# A minibinder for a Helicobacter methyltransferase of anthrose biosynthesis

The surface that this binder covers is built from a helical patch, neighboring strands and the loops around them. It belongs to a Helicobacter methyltransferase of anthrose biosynthesis, and the 65-residue minibinder meets it mainly through its first and third helices. All structures and outcomes here are computed predictions, untested by experiment.

Target sequence: MQKIKNLDIIDVGGFVGDSALIFQHFTDKNIYSFEATNRSYNLMLESIRLNHAQRIVPIKKALGSEHTTMTINIYGSASSLINDVGNDKEEVEIITLDSYVNEHQLKIGLIKVDIEGFEMEFLKGAKETICQQKPAMILSIYHQASDFFDIKPLLESWNLNYTFRVYKPIDDNISLETTLMCEVL

Starting binder: MSEEYVKAAGKDFKKVLKKYKSNFTDEQYNELMESAEAAEKGNATKMVLLVYNILWWYDGENPYV

This is the structural model for those sequences.
């Protein structure tokens, strides 16, 4: 908490801005919230306005491994960059976190990632930032079965001295939801 | 968690587990595959058990203690 106070936060998969509103309590700096879909992004803008959340910076782009454009499917309140089925579709701009951080000279204390199956692509495009700055990270590891196997070993392969903890809630609602909490102590 | 989601996840785990078979004993692998097959048929409890056993046997973190 104290380490993050003077550093920016990256909110990947910002949805309607709910996590970013909470993150305002963790830092005096900005929260950069990336949400690629029209509906969720517009709801985030409304959340910012209604809460006067001036330190939340909404960004209508996805974070992945390269700069490109991708067509995504829209379904309900959730969207996936991996799932291409015959629903309503949007084109989204993809950039890398590394390029955004370098362009804006950001110093990052915390990265939260919840992007419905694009987590490995995010990590590939954020490697330089993570290796250089060693932010605390909160990563969803349950959107694809391979995520349970591949995310932690990828981060371990970078030899950054991260400590990892797995959080899987146990409750009456059976859920796959599993989070990897990463920090250098 | 919807039955449709559990079935899709079970199918995905069956595919992925084959890639990681060498990371498990035969007994562990058979247990994981049985759980994934049950999840593919909509058994959400077996899906959660599958995840618990992956965390235990693959990550080295015993969730039952």
């Amino acid at each position: 908490m104290q380490k993050i106070k003077n550093l920016d936060i990256i909110d990947v998969g910002g949805f309607v801005g709910d996590s970013a509103l909470i993150f305002q309590h963790f830092t005096d700096k900005n929260i950069y919230s990336f949400e690629a879909t029209n509906r969720s992004y517009n709801l985030m803008l409304e959340s910012i306005r209604l809460n006067h959340a001036q330190r939340i910076v909404p960004i209508k782009k996805a974070l992945g491994s390269e700069h490109t454009t991708m067509t995504i499917n829209i379904y309900g309140s959730a969207s996936s960059l991996i799932n291409d089925v015959g629903n309503d579709k949007e084109e989204v701009e993809i950039i890398t976190l590394d390029s955004y951080v370098n362009e804006h000279q950001l110093k990052i204390g915390l990265i939260k990632v919840d992007i419905e199956g694009f987590e490995m692509e995010f990590l590939k495009g954020a490697k330089e930032t993570i290796c250089q700055q060693k932010p605390a990270m909160i990563l969803s590891i349950y959107h694809q079965a391979s995520d349970f196997f591949d995310i932690k070993p990828l981060l371990e392969s970078w030899n950054l001295n991260y400590t990892f903890r797995v959080y899987k809630p146990i409750d009456d609602n059976i859920s796959l939801e599993t989070t990897l909490m990463c920090e250098v102590l | 968690m919807s039955e449709e989601y559990v079935k899709a996840a079970g199918k995905d785990f069956k595919k992925v587990l084959k890639k990681y078979k060498s990371n498990f004993t035969d007994e562990q692998y058979n247990e994981l595959m049985e759980s994934a097959e049950a999840a593919e048929k909509g058994n959400a409890t077996k899906m959660v058990l599958l995840v618990y056993n992956i965390l235990w046997w693959y990550d080295g973190e015993n969730p039952y203690v």

Each round makes one substitution in the incumbent, the best binder so far, and ranks the variant against it.

## The third helix along the target's loop and strands

The predicted effect of Met47Tyr is unfavorable for binding. Met47, in the binder's third helix, rests against target Leu176, whereas the tyrosine cannot be placed reliably. A flexible side chain may suit this spot better than a rigid ring, but the uncertain structure leaves that open. Met47 stays.

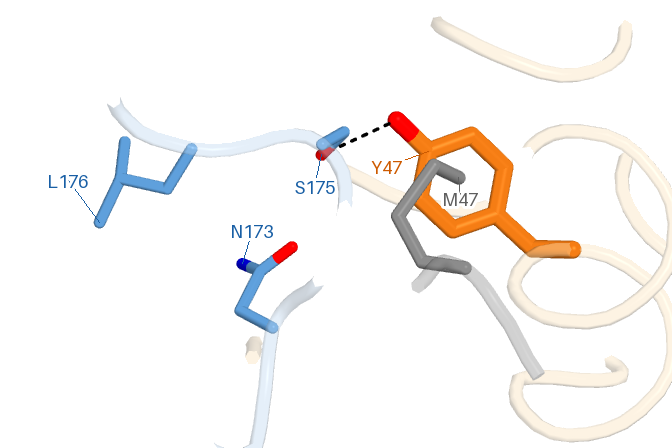
Met47Tyr beside target Asn173, Ser175 and Leu176, with the old side chain gray, the new one orange and target residues blue. Dashes in these pictures mark polar contacts in a single prediction; the text goes by what most predictions agree on, which may be fewer bonds.

Leu55Ile, further along the same helix, yields a binder predicted to be tighter. Leucine touches target Phe148, Val166 and Lys168, and isoleucine keeps only the last two. Nearby, however, binder Asp59 now reaches target Val166, while binder Glu61 meets target Arg165 and hydrogen-bonds to the Val166 backbone. The benefit may therefore come from how the neighbors settle against the strand. This variant becomes the incumbent.

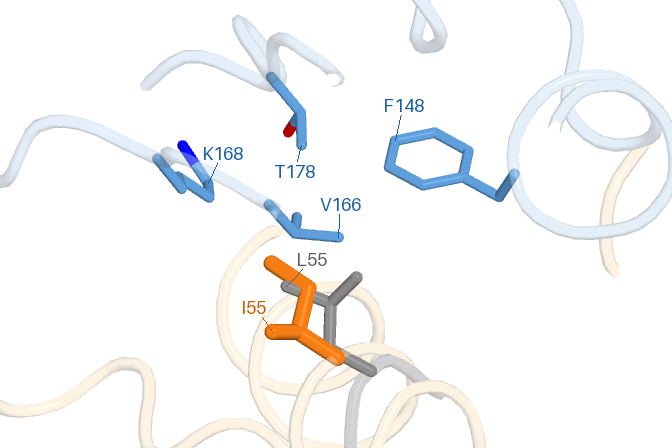
Leu55Ile with target Phe148, Val166, Lys168 and Thr178.

## The first helix and the target's helical patch

With Tyr20Asn, modelled binding deteriorates relative to the incumbent. Both side chains touch target Phe149 from the first helix, but asparagine lacks tyrosine's hydrogen bond to target Asp150. Binder Asp12 also loses its packing and backbone hydrogen bond with target Ala145, so the cost may extend beyond the substituted site. The incumbent stands.

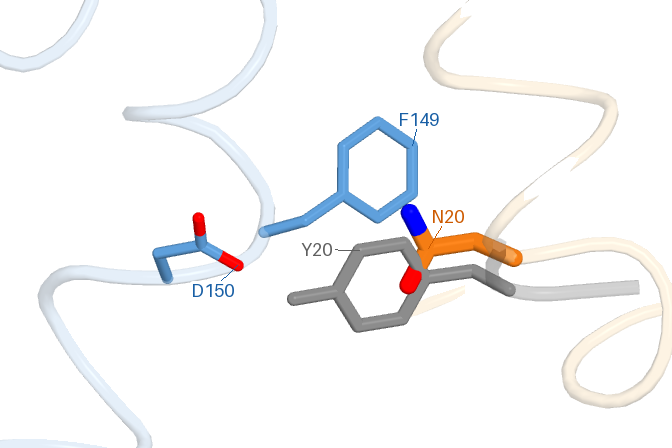
Tyr20Asn with target Phe149 and Asp150.

The computed verdict on Val16Ser is strongly detrimental. Valine, one turn earlier in the helix, nestles against target Ala145, Ser146 and Phe149, while serine has no dependable modelled position. A small polar group probably cannot replace valine's nonpolar bulk on this patch, and Val16 is retained.

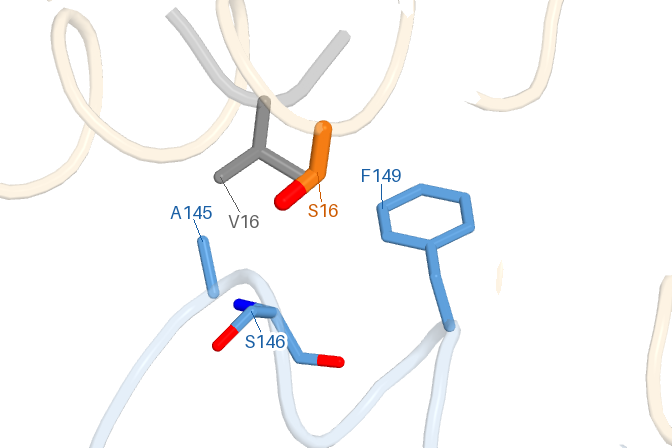
Val16Ser with target Ala145, Ser146 and Phe149.

Against the incumbent, Val6Leu roughly ties on predicted affinity. Neither residue makes lasting contact with the target from this early turn of the first helix. Some contacts shift elsewhere, including the loss of binder Glu61's hydrogen bond to target Val166, with no clear net effect. The binder keeps Val6.

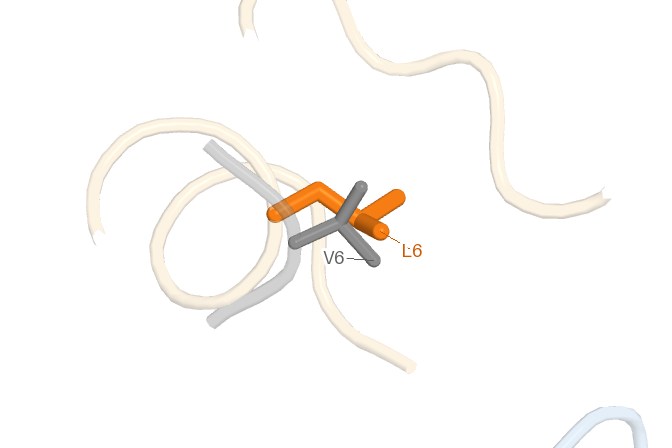
Val6Leu, with no target residue near enough to be drawn.

## Around target Phe148 and Phe149

With Asp59Phe, the binder's predicted hold on the target tightens greatly. Aspartate, near the end of the third helix, touches only target Val166. Phenylalanine keeps that contact and adds target Ile141, Phe148 and Lys152, while binder Ile54 also gains contact with target Phe148. These partners are largely nonpolar, counting the hydrocarbon stem of the lysine, so an aromatic ring plausibly suits them much better than a short, charged side chain. Phe59 joins Ile55 in the incumbent.

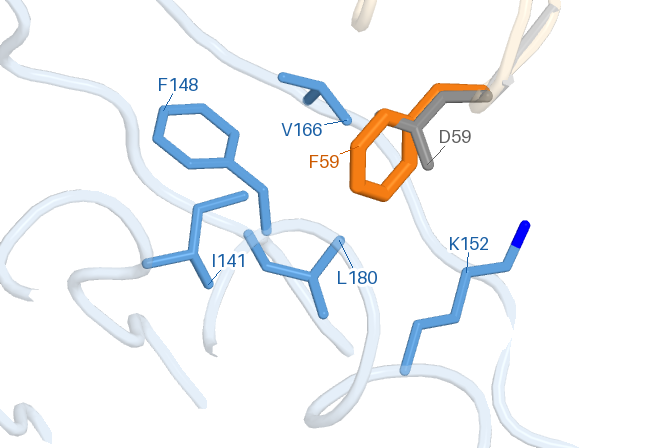
Asp59Phe with target Ile141, Phe148, Lys152, Val166 and Leu180.

Phe59Ile has an unfavorable computed effect on binding. Isoleucine still touches target Lys152 and Val166 but misses Ile141 and Phe148, and binder Leu17, Ile54 and Glu61 each lose a contact. Being hydrophobic is apparently insufficient here without the reach of a ring. Phe59 stays.

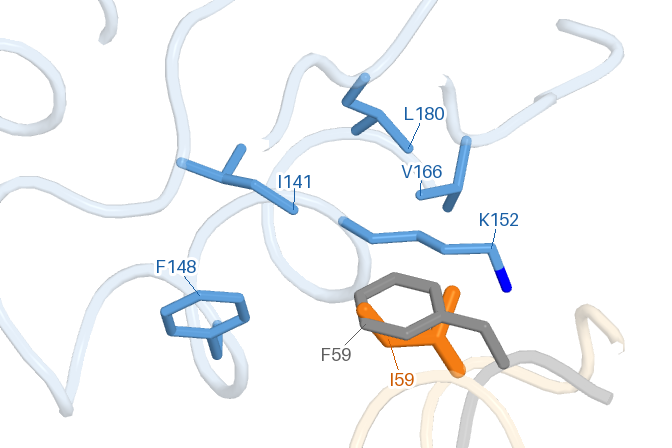
Phe59Ile with target Ile141, Phe148, Lys152, Val166 and Leu180.

Tyr20Gln, back in the first helix, yields a binder expected to be tighter. Glutamine lies against target Phe149 and gives up the hydrogen bond to target Asp150, just as asparagine does, so that bond appears dispensable. This time binder Asp12 keeps its contacts. Glutamine's extra methylene may allow a better fit than asparagine, although the two are tried in different incumbents, and the contacts do not explain the gain over tyrosine. Gln20 is carried forward.

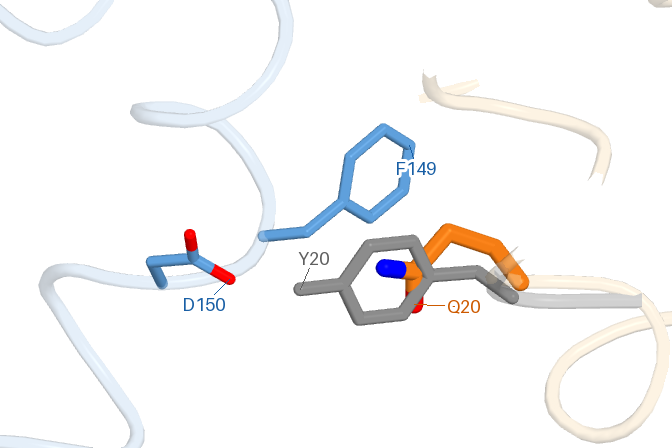
Tyr20Gln with target Phe149 and Asp150.

## The end of the third helix and the following loop

With Glu61Leu, predicted binding deteriorates sharply. From the loop after the third helix, both residues touch target Arg165 and Val166, but only glutamate hydrogen-bonds to the Val166 backbone. That bond alone may not explain the drop, since it also disappears in the Val6Leu tie. Removing a negative charge beside the target's arginine probably contributes. Glu61 is retained.

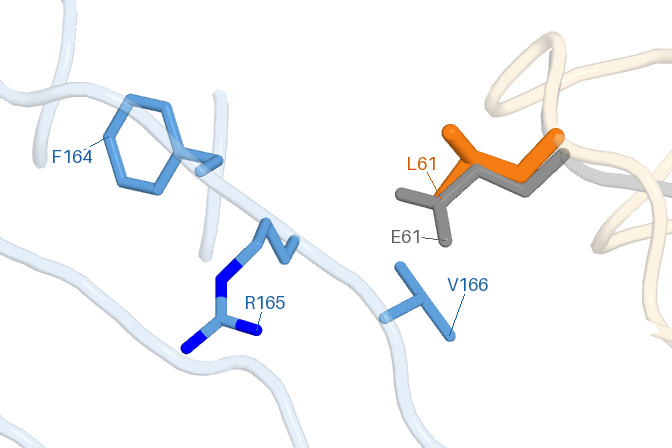
Glu61Leu with target Phe164, Arg165 and Val166.

For Tyr58Asp, the modelled verdict is highly detrimental. Tyrosine, in the third helix, leans on target Phe149 and hydrogen-bonds to its backbone. Aspartate remains in contact but loses the bond, and its charge is likely a poor match for the target's aromatic ring. The binder keeps Tyr58.

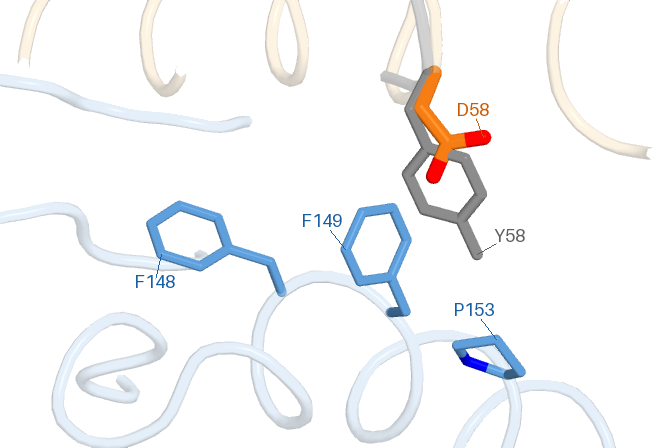
Tyr58Asp with target Phe148, Phe149 and Pro153.

Ile55Val comes out about level with the incumbent on predicted affinity. Valine preserves the contacts with target Val166 and Lys168, and binder Val51 picks up target Leu176. Both isoleucine and valine branch at the beta carbon, unlike the original leucine, so shape may matter more than size here. Ile55 remains.

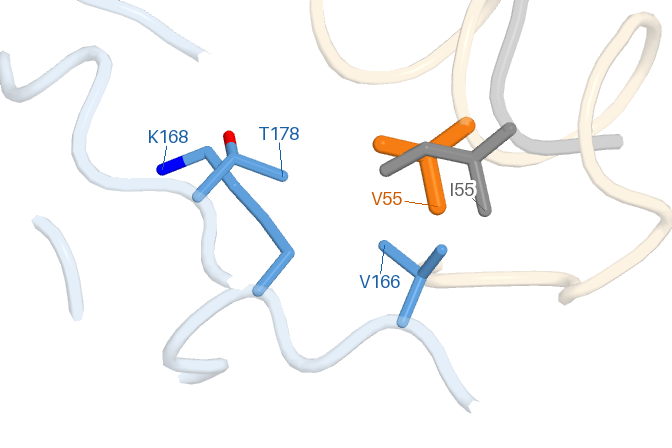
Ile55Val with target Val166, Lys168 and Thr178.

## The target loop around Ile174

With Ala44Phe, the binder's modelled hold loosens. Alanine, early in the third helix, only grazes target Ile174, while phenylalanine makes fuller contact with it. The contacts do not explain the loss, though the ring may be awkward to accommodate. Ala44 stays.

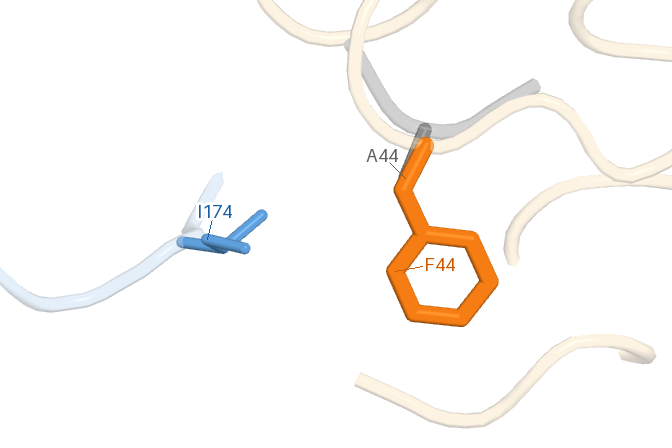
Ala44Phe with target Ile174.

The expected effect of Met1Val is about neutral for binding. At the binder's N terminus, methionine spans target Ile174, Ser175 and Leu176, whereas valine reaches only Ile174. Binder Phe13, Ala44 and Val51 gain contacts with the same loop, which may compensate. The incumbent keeps Met1.

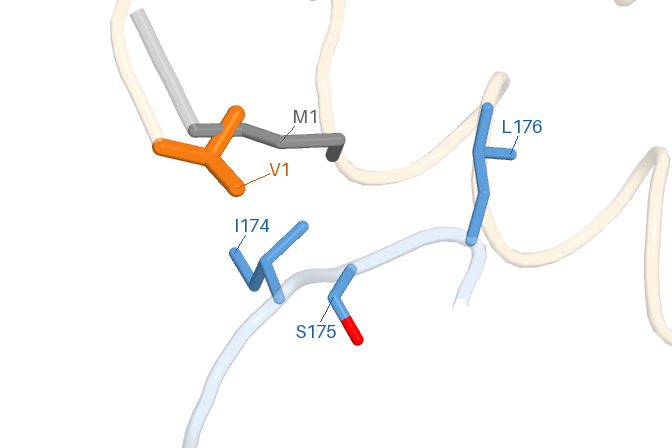
Met1Val with target Ile174, Ser175 and Leu176.

## The third helix between target Phe148 and the strands

Phe59Ile, now applied to the incumbent carrying Gln20, yields a binder predicted to be much looser. Isoleucine again fails to reach target Ile141 and Phe148, and binder Ile54 again parts from target Phe148. Binder Glu61 also loses its hydrogen bond to target Val166, which might add to the penalty. Phe59 is retained.

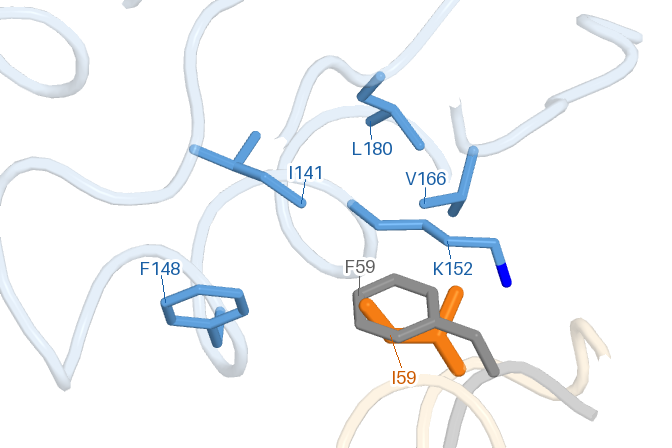
Phe59Ile among target Ile141, Phe148, Lys152, Val166 and Leu180.

With Val51Ile, computed binding persists essentially unchanged. From the middle of the third helix, valine touches target Phe148 and Lys168, and isoleucine extends to Leu176 as well. Binder Ile54 meanwhile loses contact with target Phe148, so gain and loss may cancel. Val51 stays.

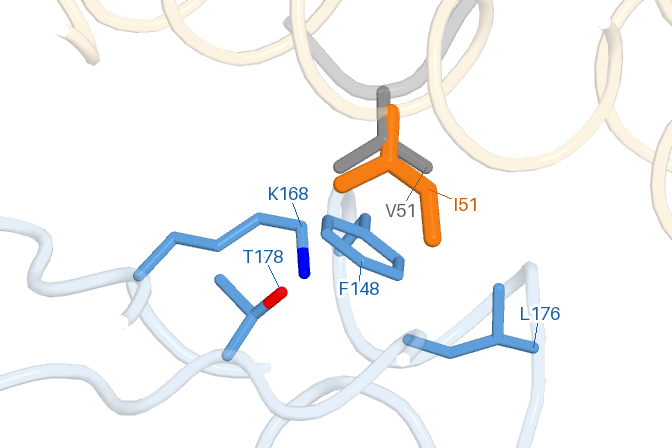
Val51Ile with target Phe148, Lys168, Leu176 and Thr178.

The predicted verdict on Phe59Tyr is largely inconsequential. Tyrosine keeps the contacts with target Phe148, Lys152 and Val166, loses Ile141, and adds a hydrogen bond to the Phe148 backbone. Set beside aspartate and isoleucine, this suggests that the useful feature is an aromatic ring that reaches target Phe148. The incumbent keeps Phe59.

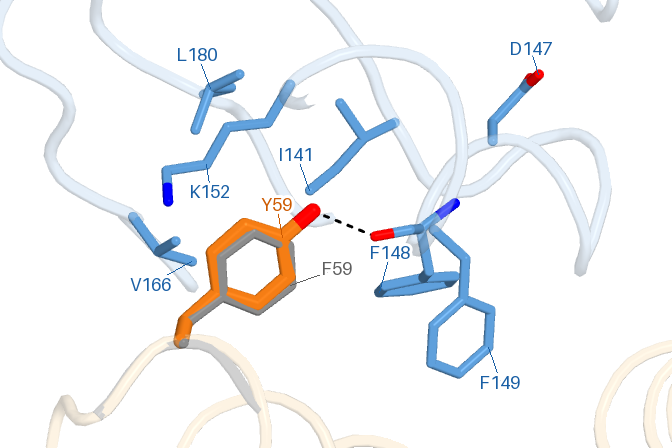
Phe59Tyr with target residues including Ile141, Phe148, Lys152 and Val166.

## The whole interface

The best design overall combines Tyr20Gln, Leu55Ile and Asp59Phe. It ranks far above the starting binder in predicted binding, and its interface is modelled with confidence.

Final binder: MSEEYVKAAGKDFKKVLKKQKSNFTDEQYNELMESAEAAEKGNATKMVLLVYNIIWWYFGENPYV

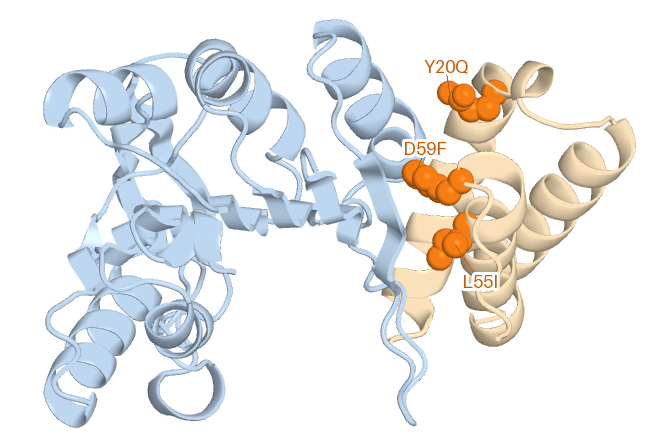
The final complex, with the target pale blue, the binder pale orange and side chains that differ from the start as orange spheres.

The predictions favor a binder that covers target Phe148 and Phe149 with mostly nonpolar side chains and continues onto the strand at target Val166. On the binder, that means an aromatic ring at position 59, either phenylalanine or tyrosine, and valine at 16 against the helical patch. It also means keeping Tyr58 and Glu61, which combine packing with hydrogen bonds to the target's backbone. Glutamine is the preferred residue among those tried at binder position 20, and a beta-branched isoleucine or valine suits 55. Positions 1, 6 and 51 tolerate the nonpolar replacements tried, without clear gain.

The predictions disfavor serine at binder position 16, asparagine at 20, aspartate at 58, aspartate or isoleucine at 59, and leucine at 61. They also disfavor the aromatic rings tried at 44 and 47, which face the target loop bearing Ile174 and Leu176. Added bulk is predicted to pay off where it reaches target Ile141, Phe148, Lys152 and Val166.